# A helical minibinder against a Haladaptatus beta-helix protein

The target was a right-handed parallel beta-helix repeat-containing protein from an unclassified Haladaptatus. Its site consisted mostly of loops, with some strand residues, and mixed charged side chains with nonpolar ones. The starting minibinder, 64 residues long, faced it with two helices.

Target sequence: MISSPGTYHITQDIQGGQLAKSCITINASHVTLNGRDHIIIGRGVTDSTAILIQNRMGITDVSVNSVRIRRWNRGVHIVNASQVTVQNVDAWLNAEGVTVWNSSEIKIVGGRLTRNLIGLVVDDSSSQIAVSKAHIEQNQINVDWAYNRSETKTTSNS

Starting binder: MKNKKSKEEKKDLLELLEIVEEYFKEILSEIKNYKDKEMKYYSKRFDKIYDIYYKLILKLLKAD

This is the structural model for those sequences.
């Protein structure tokens, strides 16, 4: 658990346990997690998360960099947070690659969210979600906006 | 035509199906344990995952 500001490094590949709920939990503001291209491999256990960014009081200014994530229910799960950057993260064969819940000012920069059930999930209480230079493709659903505030409009322009 | 690409694609589809099973378990557990005010959200989630499951089965049959 990362519970104080600072820069933290993943120094070796991580294999999740059979009962893992979350592998890495960030519950402090002003945290940089540098994955150093290491892989975090789960077992696909129900309700499992590789990297959880959550604090009941809210979190701001968190960066998750250069990490590879496979076989979790949620790869990166961002909850009640603001000013979070997910940079050069590769997530594949997870149920959800990156999940944004009740958060704002979220940047997904570079990296690849591919071959998940859902690449990126954003709930309808989140806002200011920016994706740049990231490959979110070849998922069963690439981006799922859990609810759009407006009703879906059907257009036939093809 | 070589079967190498089809064999690799089938392996990925089977792993995705295992992932769907675990995802369904999460959703069903949430439904059983939560109060009514979240039921609409989980019901829609279940429908989406069921659609994914259906499409994966169709892809698996075509990769035969």
């Amino acid at each position: 658990m990362i519970s104080s500001p600072g820069t933290y490094h993943i120094t070796q590949d991580i294999q999740g346990g059979q009962l893992a709920k979350s592998c890495i939990t960030i519950n402090a503001s002003h945290v940089t997690l540098n994955g150093r291209d290491h892989i975090i491999i789960g077992r696909g256990v129900t309700d499992s998360t590789a990297i959880l960014i959550q604090n009941r009081m809210g979190i701001t200014d968190v960066s998750v960099n250069s990490v590879r994530i496979r076989r979790w229910n949620r790869g990166v799960h961002i909850v009640n947070a603001s000013q979070v950057t997910v940079q050069n993260v590769d997530a594949w064969l997870n149920a959800e690659g990156v999940t944004v819940w009740n958060s704002s000012e979220i940047k997904i920069v570079g990296g690849r969210l591919t071959r998940n059930l859902i690449g990126l999930v954003v709930d309808d209480s989140s806002s200011q979600i920016a994706v740049s230079k990231a490959h979110i493709e070849q998922n069963q659903i690439n981006v799922d906006w859990a609810y759009n505030r407006s009703e879906t409009k059907t257009t036939s322009n093809s | 035509m070589k079967n190498k690409k089809s064999k690799e694609e089938k392996k990925d589809l089977l792993e995705l199906l295992e992932i769907v099973e675990e995802y369904f378990k999460e959703i069903l557990s949430e439904i059983k344990n939560y109060k009514d005010k979240e039921m609409k959200y989980y019901s829609k989630r279940f429908d989406k995952i069921y659609d994914i499951y259906y499409k994966l089965i169709l892809k698996l049959l075509k990769a035969d």

All structures and outcomes described here were predicted by computation, and none was measured. Each candidate was made by mutating the template, meaning the best binder up to that point.

## The loop contacts of the two helices

The first candidate was p.Leu16Ile/p.Glu26Gln. Binder Leu16 had rested on target Leu93 and Leu117, while Glu26 had met target Thr46, Asp47, Asn73 and Arg74. The predicted interface was about as stable as before, and the starting design remained the template. Ile16 lay against target Asn116 and Leu117. Gln26 lost both the repulsion from target Asp47 and the salt bridge to Arg74, effects that may have cancelled.

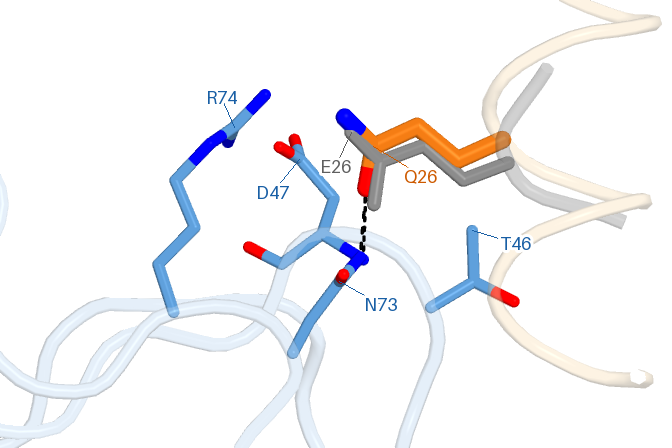
The p.Glu26Gln site, with the old side chain in gray, the new one in orange, and target Thr46, Asp47, Asn73 and Arg74 in blue. Dashes in these pictures mark polar contacts in a single prediction; the text counts only contacts that most of the models share.

Mutation p.Lys59Gln replaced a lysine hydrogen-bonded to target Gln140. According to the structural model, it increased binding, and it entered the template. Gln59 kept the hydrogen bond, so a neutral amide apparently sufficed, although that contact alone did not explain the gain.

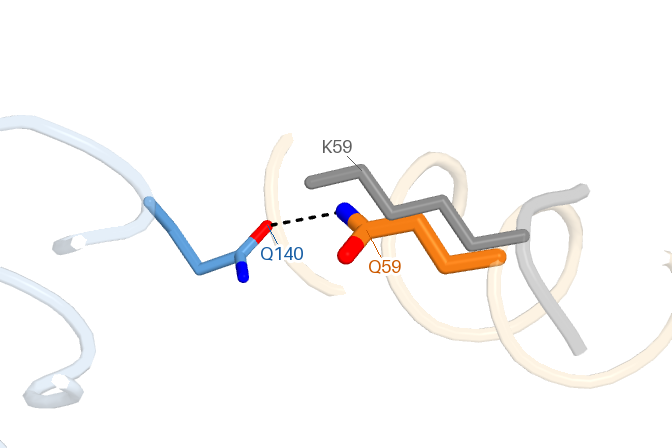
Mutation p.Lys59Gln beside target Gln140.

In p.Asp12Lys, the original aspartate had touched target Leu93 and formed a salt bridge with Arg115. The computed effect was to reduce binding. The candidate could not be placed reliably, plausibly because a positive side chain now faced the arginine.

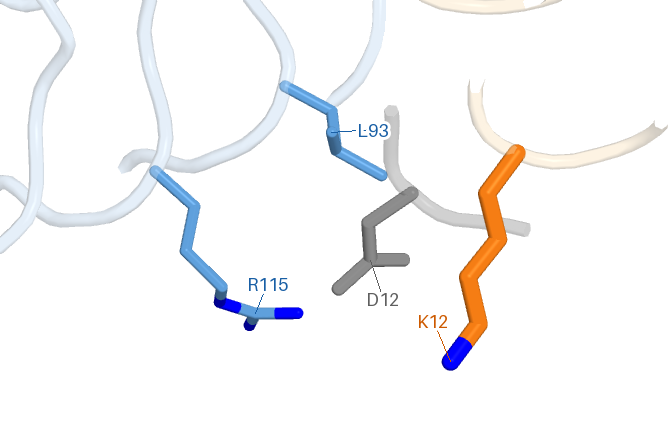
Mutation p.Asp12Lys with target Leu93 and Arg115.

Next came p.Ile19Asn/p.Glu22Arg. Binder Ile19 had nestled among target Arg71, Leu93, Asn94, Ala95 and Leu117, and Glu22 had hydrogen-bonded to target Thr46. The modelled interaction suffered severely, and no dependable binding arrangement emerged. Burying a polar amide in place of a hydrocarbon was a likely cost, but the charge reversal could also have contributed.

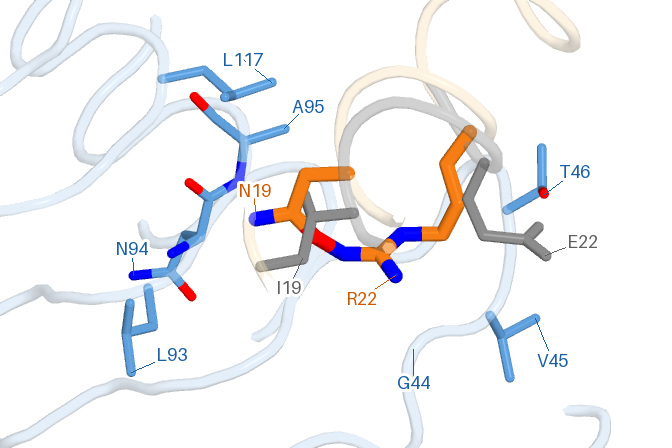
Mutations p.Ile19Asn/p.Glu22Arg among target residues including Thr46, Leu93, Ala95 and Leu117.

Candidate p.Glu15Lys/p.Glu22Asp altered the glutamate paired with target Arg70 and Arg71 and shortened the one bonded to target Thr46. This made for a worse predicted binder, whose position on the target was uncertain. The arginines probably repelled the lysine, though the aspartate's shorter reach may also have mattered.

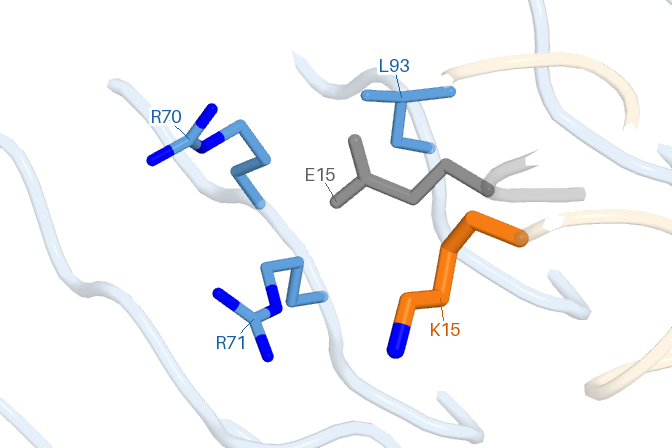
Mutation p.Glu15Lys with target Arg70, Arg71 and Leu93.

In p.Glu15Ile/p.Ile19Met, the same arginine-paired glutamate changed along with the isoleucine that lay against target Leu93 and Leu117. This sequence was predicted to bind about as tightly as the template and was not adopted. Ile15 touched target Leu93, while Met19 reached target Arg71, Trp72, Asn94 and Ala95. New packing may have offset the lost salt bridges.

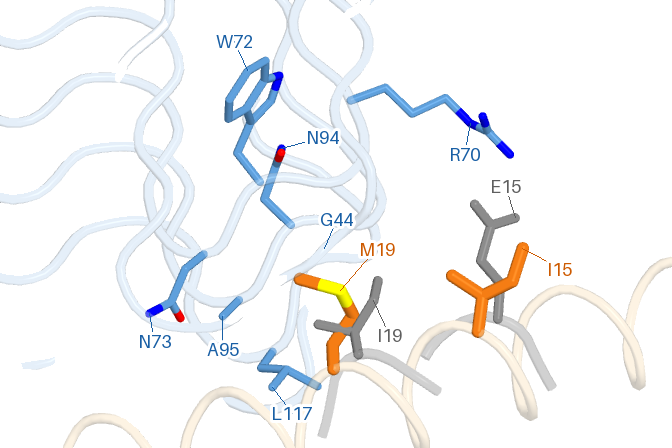
Mutations p.Glu15Ile/p.Ile19Met among target residues including Arg70, Trp72, Asn94 and Ala95.

## Around target Glu96 and Leu117

Candidate p.Glu26Met/p.Arg45Met removed opposite charges. Binder Glu26 had bonded to target Asn73 and Arg74 while lying near the like-charged Asp47; binder Arg45 had no persistent partner in this template. The computed interface was more stable, and both mutations were kept. Met26 lay along target Thr46, Asp47, Asn73 and Arg74, whereas Met45 only grazed target Glu96, Ile118 and Asp144. Packing without repulsion at position 26 was a plausible benefit, but neither mutation was tested alone.

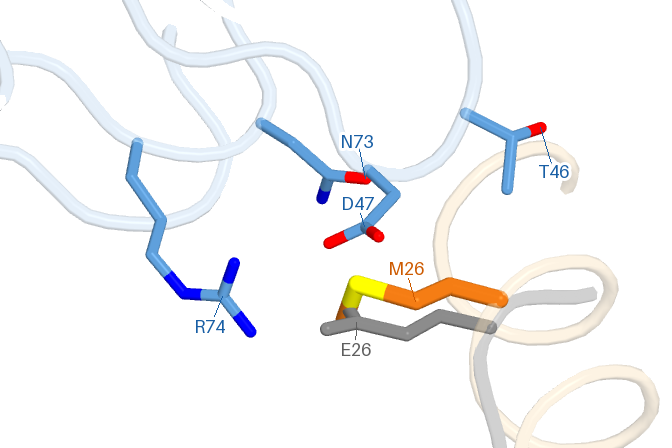
Mutation p.Glu26Met with target Thr46, Asp47, Asn73 and Arg74.

Mutations p.Leu16Asn/p.Lys25Asp replaced a leucine seated on target Leu93, Asn116 and Leu117 and a lysine resting on target Thr46. In the model, binding decreased sharply, leaving no trustworthy complex. Asparagine probably suited the target's leucines poorly, and the added acid may have been unwelcome near the loop bearing target Asp47.

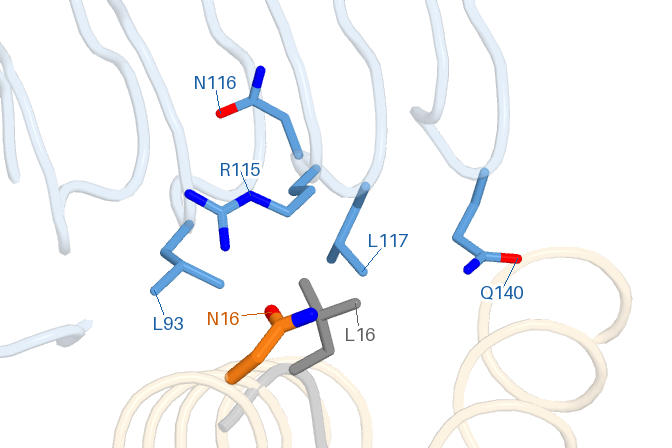
Mutation p.Leu16Asn with target Leu93, Arg115, Asn116, Leu117 and Gln140.

The single mutation p.Tyr23Ala removed a side chain that had covered target Ala95 and Glu96 and hydrogen-bonded to the latter. What it did was greatly reduce predicted binding. No reliable placement remained, suggesting that the ring and its hydroxyl had anchored helix 1.

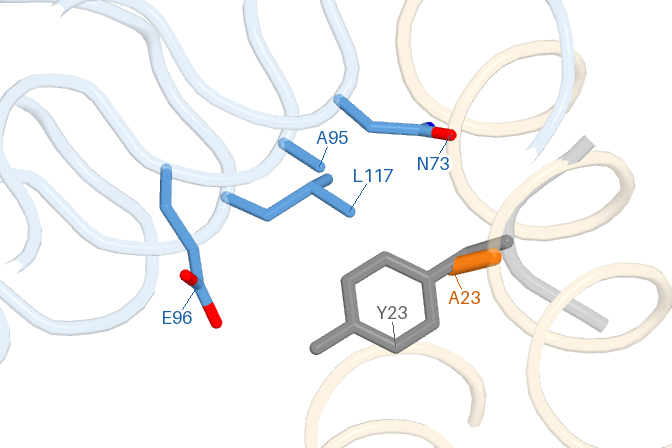
Mutation p.Tyr23Ala with target Asn73, Ala95, Glu96 and Leu117.

Candidate p.Glu15Ile/p.Tyr23Ala changed both that tyrosine and the glutamate bridging to target Arg70 and Arg71. The predicted interaction suffered heavily, again without a well-defined complex. Whatever packing Ile15 offered apparently could not make up for the missing ring.

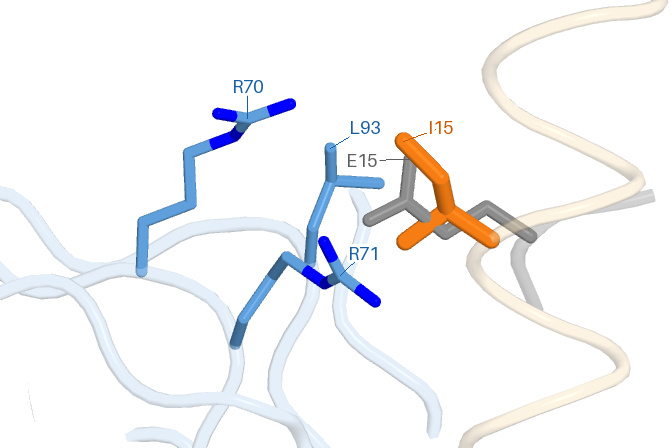
Mutation p.Glu15Ile with target Arg70, Arg71 and Leu93.

## The flanking charges and target Trp101

In p.Asp12Gln/p.Glu30Asp, the original Asp12 had engaged target Leu93 and Arg115, and Glu30 had lain near target Asp47. The pair made for a worse binder in the prediction. Gln12 merely brushed target Arg115, and Asp30 still faced a like charge. The candidate seemed to have surrendered an attraction without relieving a repulsion.

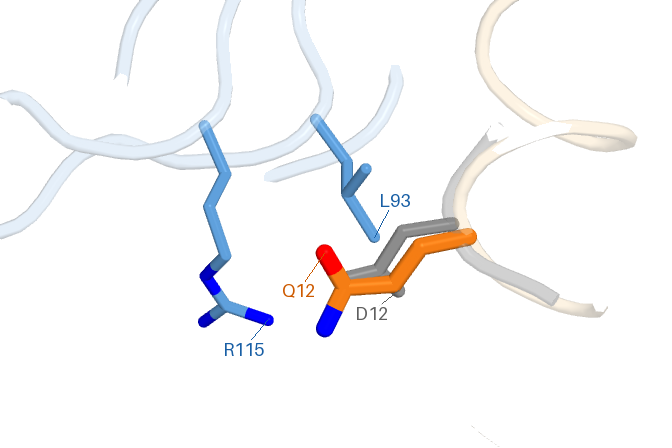
Mutation p.Asp12Gln with target Leu93 and Arg115.

Candidate p.Tyr23Ala/p.Tyr42Trp replaced tyrosines that had hydrogen-bonded to target Glu96 and Arg74, respectively. This sequence was expected to bind more loosely than the template. Ala23 made only glancing contact with target Asn73, Ala95 and Leu117, while Trp42 settled against target Trp101. The loss was smaller than with p.Tyr23Ala alone, suggesting that the aromatic contact partly compensated.

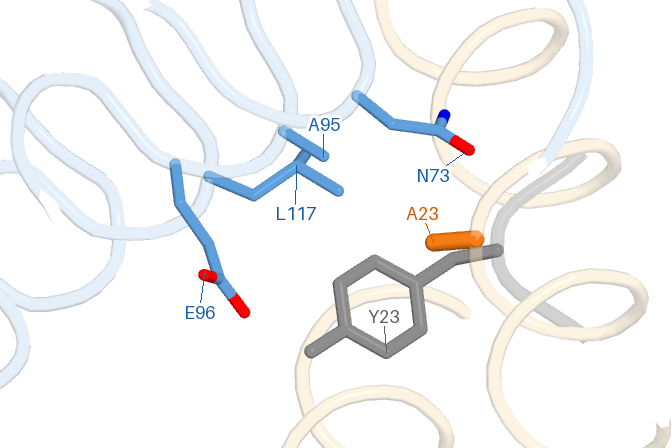
The p.Tyr23Ala site amid target Asn73, Ala95, Glu96 and Leu117.

Mutations p.Glu30Lys/p.Leu56Ile changed the acid near target Asp47 and a leucine lying against target Gln140. The modelled interface became more stable, and both joined the template. Lys30 formed a salt bridge with target Asp47, while Ile56 preserved the leucine's contact. Turning repulsion into attraction was a reasonable explanation, although the two contributions were not separated.

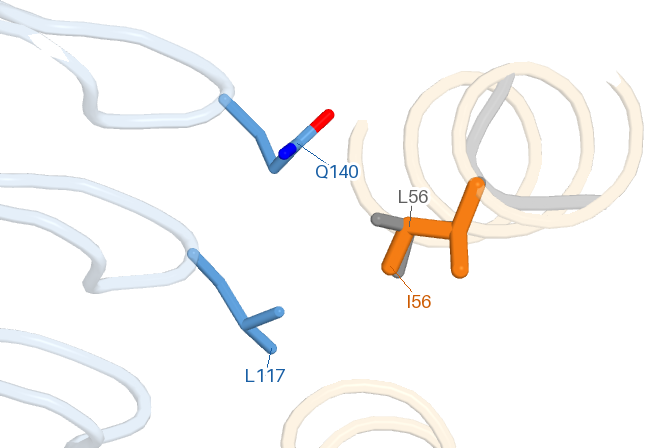
Mutation p.Leu56Ile with target Leu117 and Gln140.

Candidate p.Asp12Gln/p.Lys48Tyr replaced the salt-bridge partners of target Arg115 and Asp144, respectively. According to the model, binding decreased. Gln12 scarcely reached the arginine, while Tyr48 lay against target Ile141 and Asp144 and hydrogen-bonded to the latter. These neutral contacts were probably an inadequate exchange for the ion pairs.

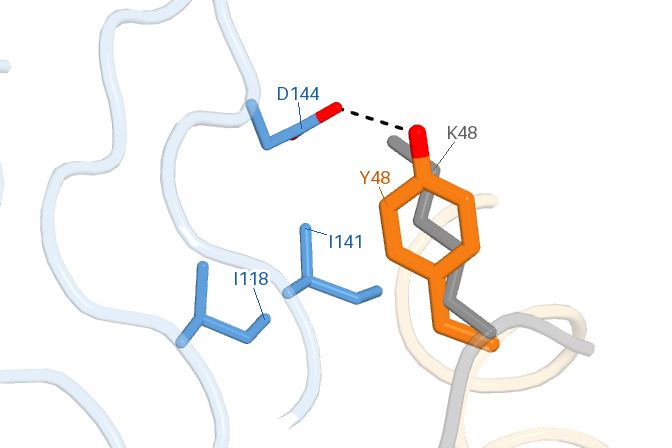
Mutation p.Lys48Tyr with target Ile118, Ile141 and Asp144.

In p.Lys25Pro/p.Met45Lys, both original residues had made only faint contact, Lys25 with target Thr46 and Met45 with target Ile118 and Asp144. The net effect was to reduce computed binding. Lys45 gained a salt bridge to target Glu96, and Pro25 had no lasting partner. Proline lacks the backbone amide hydrogen that a helix uses, so strain in helix 1 may have outweighed the new attraction.

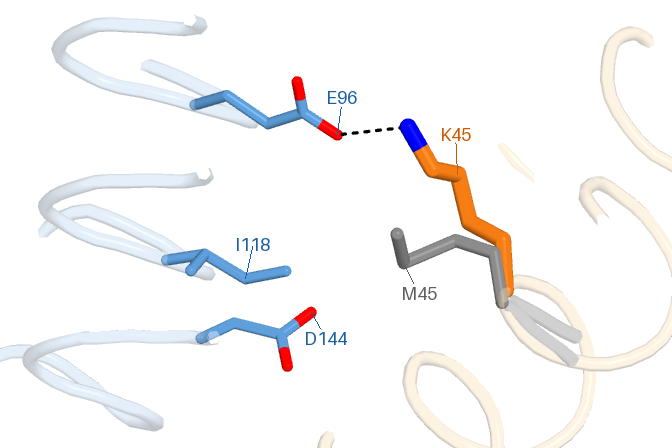
Mutation p.Met45Lys with target Glu96, Ile118 and Asp144.

Candidate p.Tyr42Trp/p.Ala63Leu changed the tyrosine bonded to target Arg74 and an alanine with no regular target contact. The predicted interaction benefited, and both mutations were carried forward. Trp42 leaned on target Trp101, while Leu63 stayed out of the interface. Contact between the broad indole rings would fit both this result and the earlier partial compensation, though an indirect effect of Leu63 remained possible.

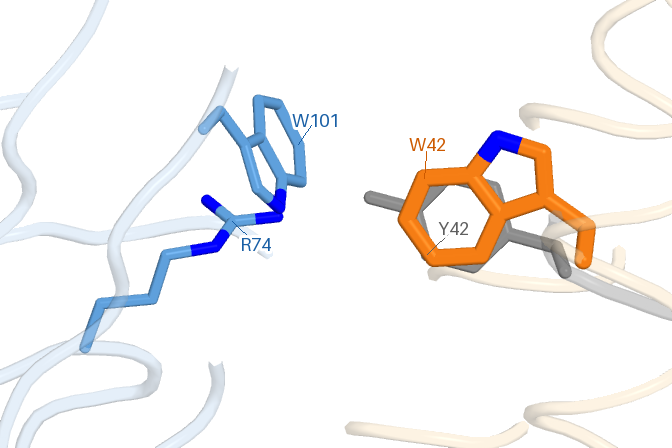
Mutation p.Tyr42Trp with target Arg74 and Trp101.

## Helix 1 in and beside the interface

Mutation p.Leu14Lys replaced a leucine that had no consistent contact with the target. It made for an essentially unchanged binder in the model, and the template was retained. The lysine found no partner either, which probably explained the tolerance.

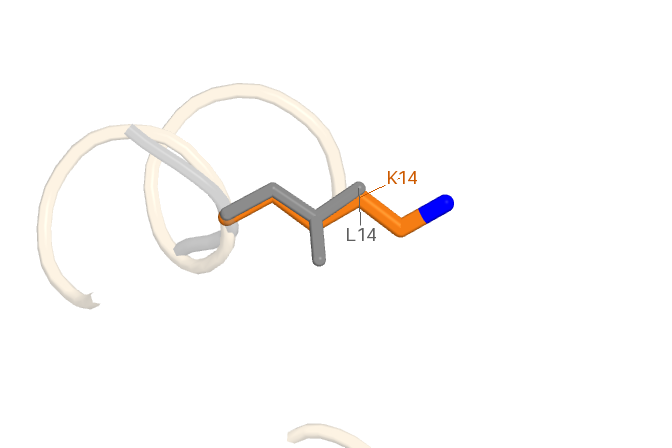
Mutation p.Leu14Lys, with no target residue near enough to be drawn.

Candidate p.Glu15Ile/p.Phe24Ile altered the partner of target Arg70 and Arg71 together with a phenylalanine outside the interface. The sequence was predicted to bind more loosely and was set aside. Ile15 touched target Arg71 and Leu93 but could form no salt bridges, and Ile24 did not engage the target. Because p.Glu15Ile had been tolerated alongside p.Ile19Met, the loss may have reflected the absence of that methionine or altered packing within the binder at position 24.

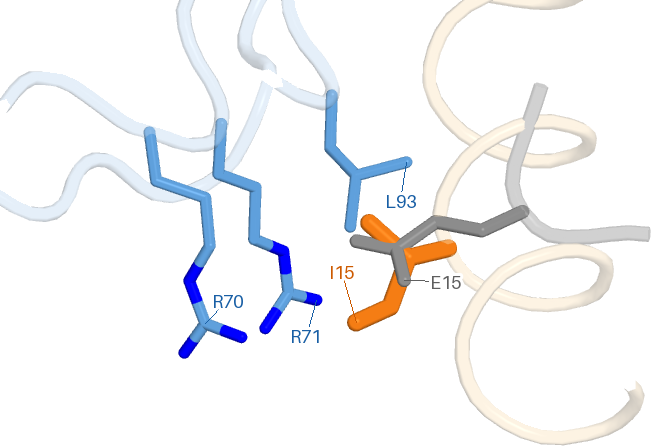
The p.Glu15Ile site beside target Arg70, Arg71 and Leu93.

## The interface as a whole

The best design carried p.Glu26Met/p.Glu30Lys/p.Tyr42Trp/p.Arg45Met/p.Leu56Ile/p.Lys59Gln/p.Ala63Leu. It was predicted to bind far better than the starting design, and its interface was modelled with confidence.

Final binder: MKNKKSKEEKKDLLELLEIVEEYFKMILSKIKNYKDKEMKYWSKMFDKIYDIYYKIILQLLKLD

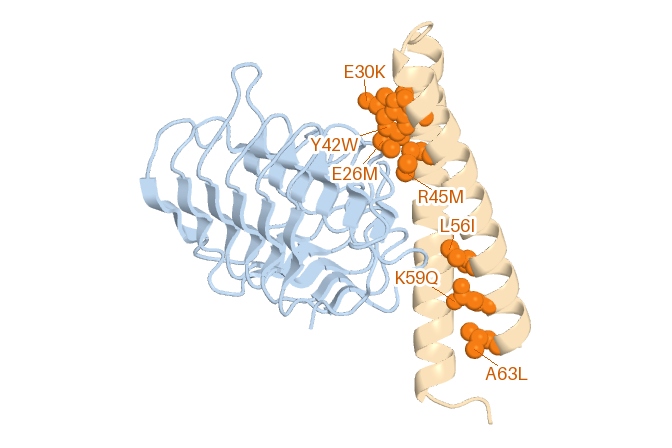
The final complex, with the target in pale blue, the binder in pale orange, and side chains that differ from the start as orange spheres.

The predictions favored a nonpolar center, with binder positions 16, 19, 20 and 52 gathered around target Leu117, and binder Tyr23 covering target Ala95 and Glu96. Around it they favored complementary charges: acids at binder positions 12, 15 and 18 facing the target's arginines, and lysines at 30 and 48 facing target Asp47 and Asp144. The preferred design also set uncharged Met26 against target Asp47 and Asn73, aromatic Tyr41 and Trp42 against target Trp101, and the amide of Gln59 against target Gln140.

The clearest things to avoid, each tested alone, were alanine at binder position 23 and lysine at 12. With less certainty, because the mutations came in pairs, the predictions also disfavored asparagine at 16 or 19, glutamine at 12, lysine at 15, replacement of Glu22, and proline within helix 1.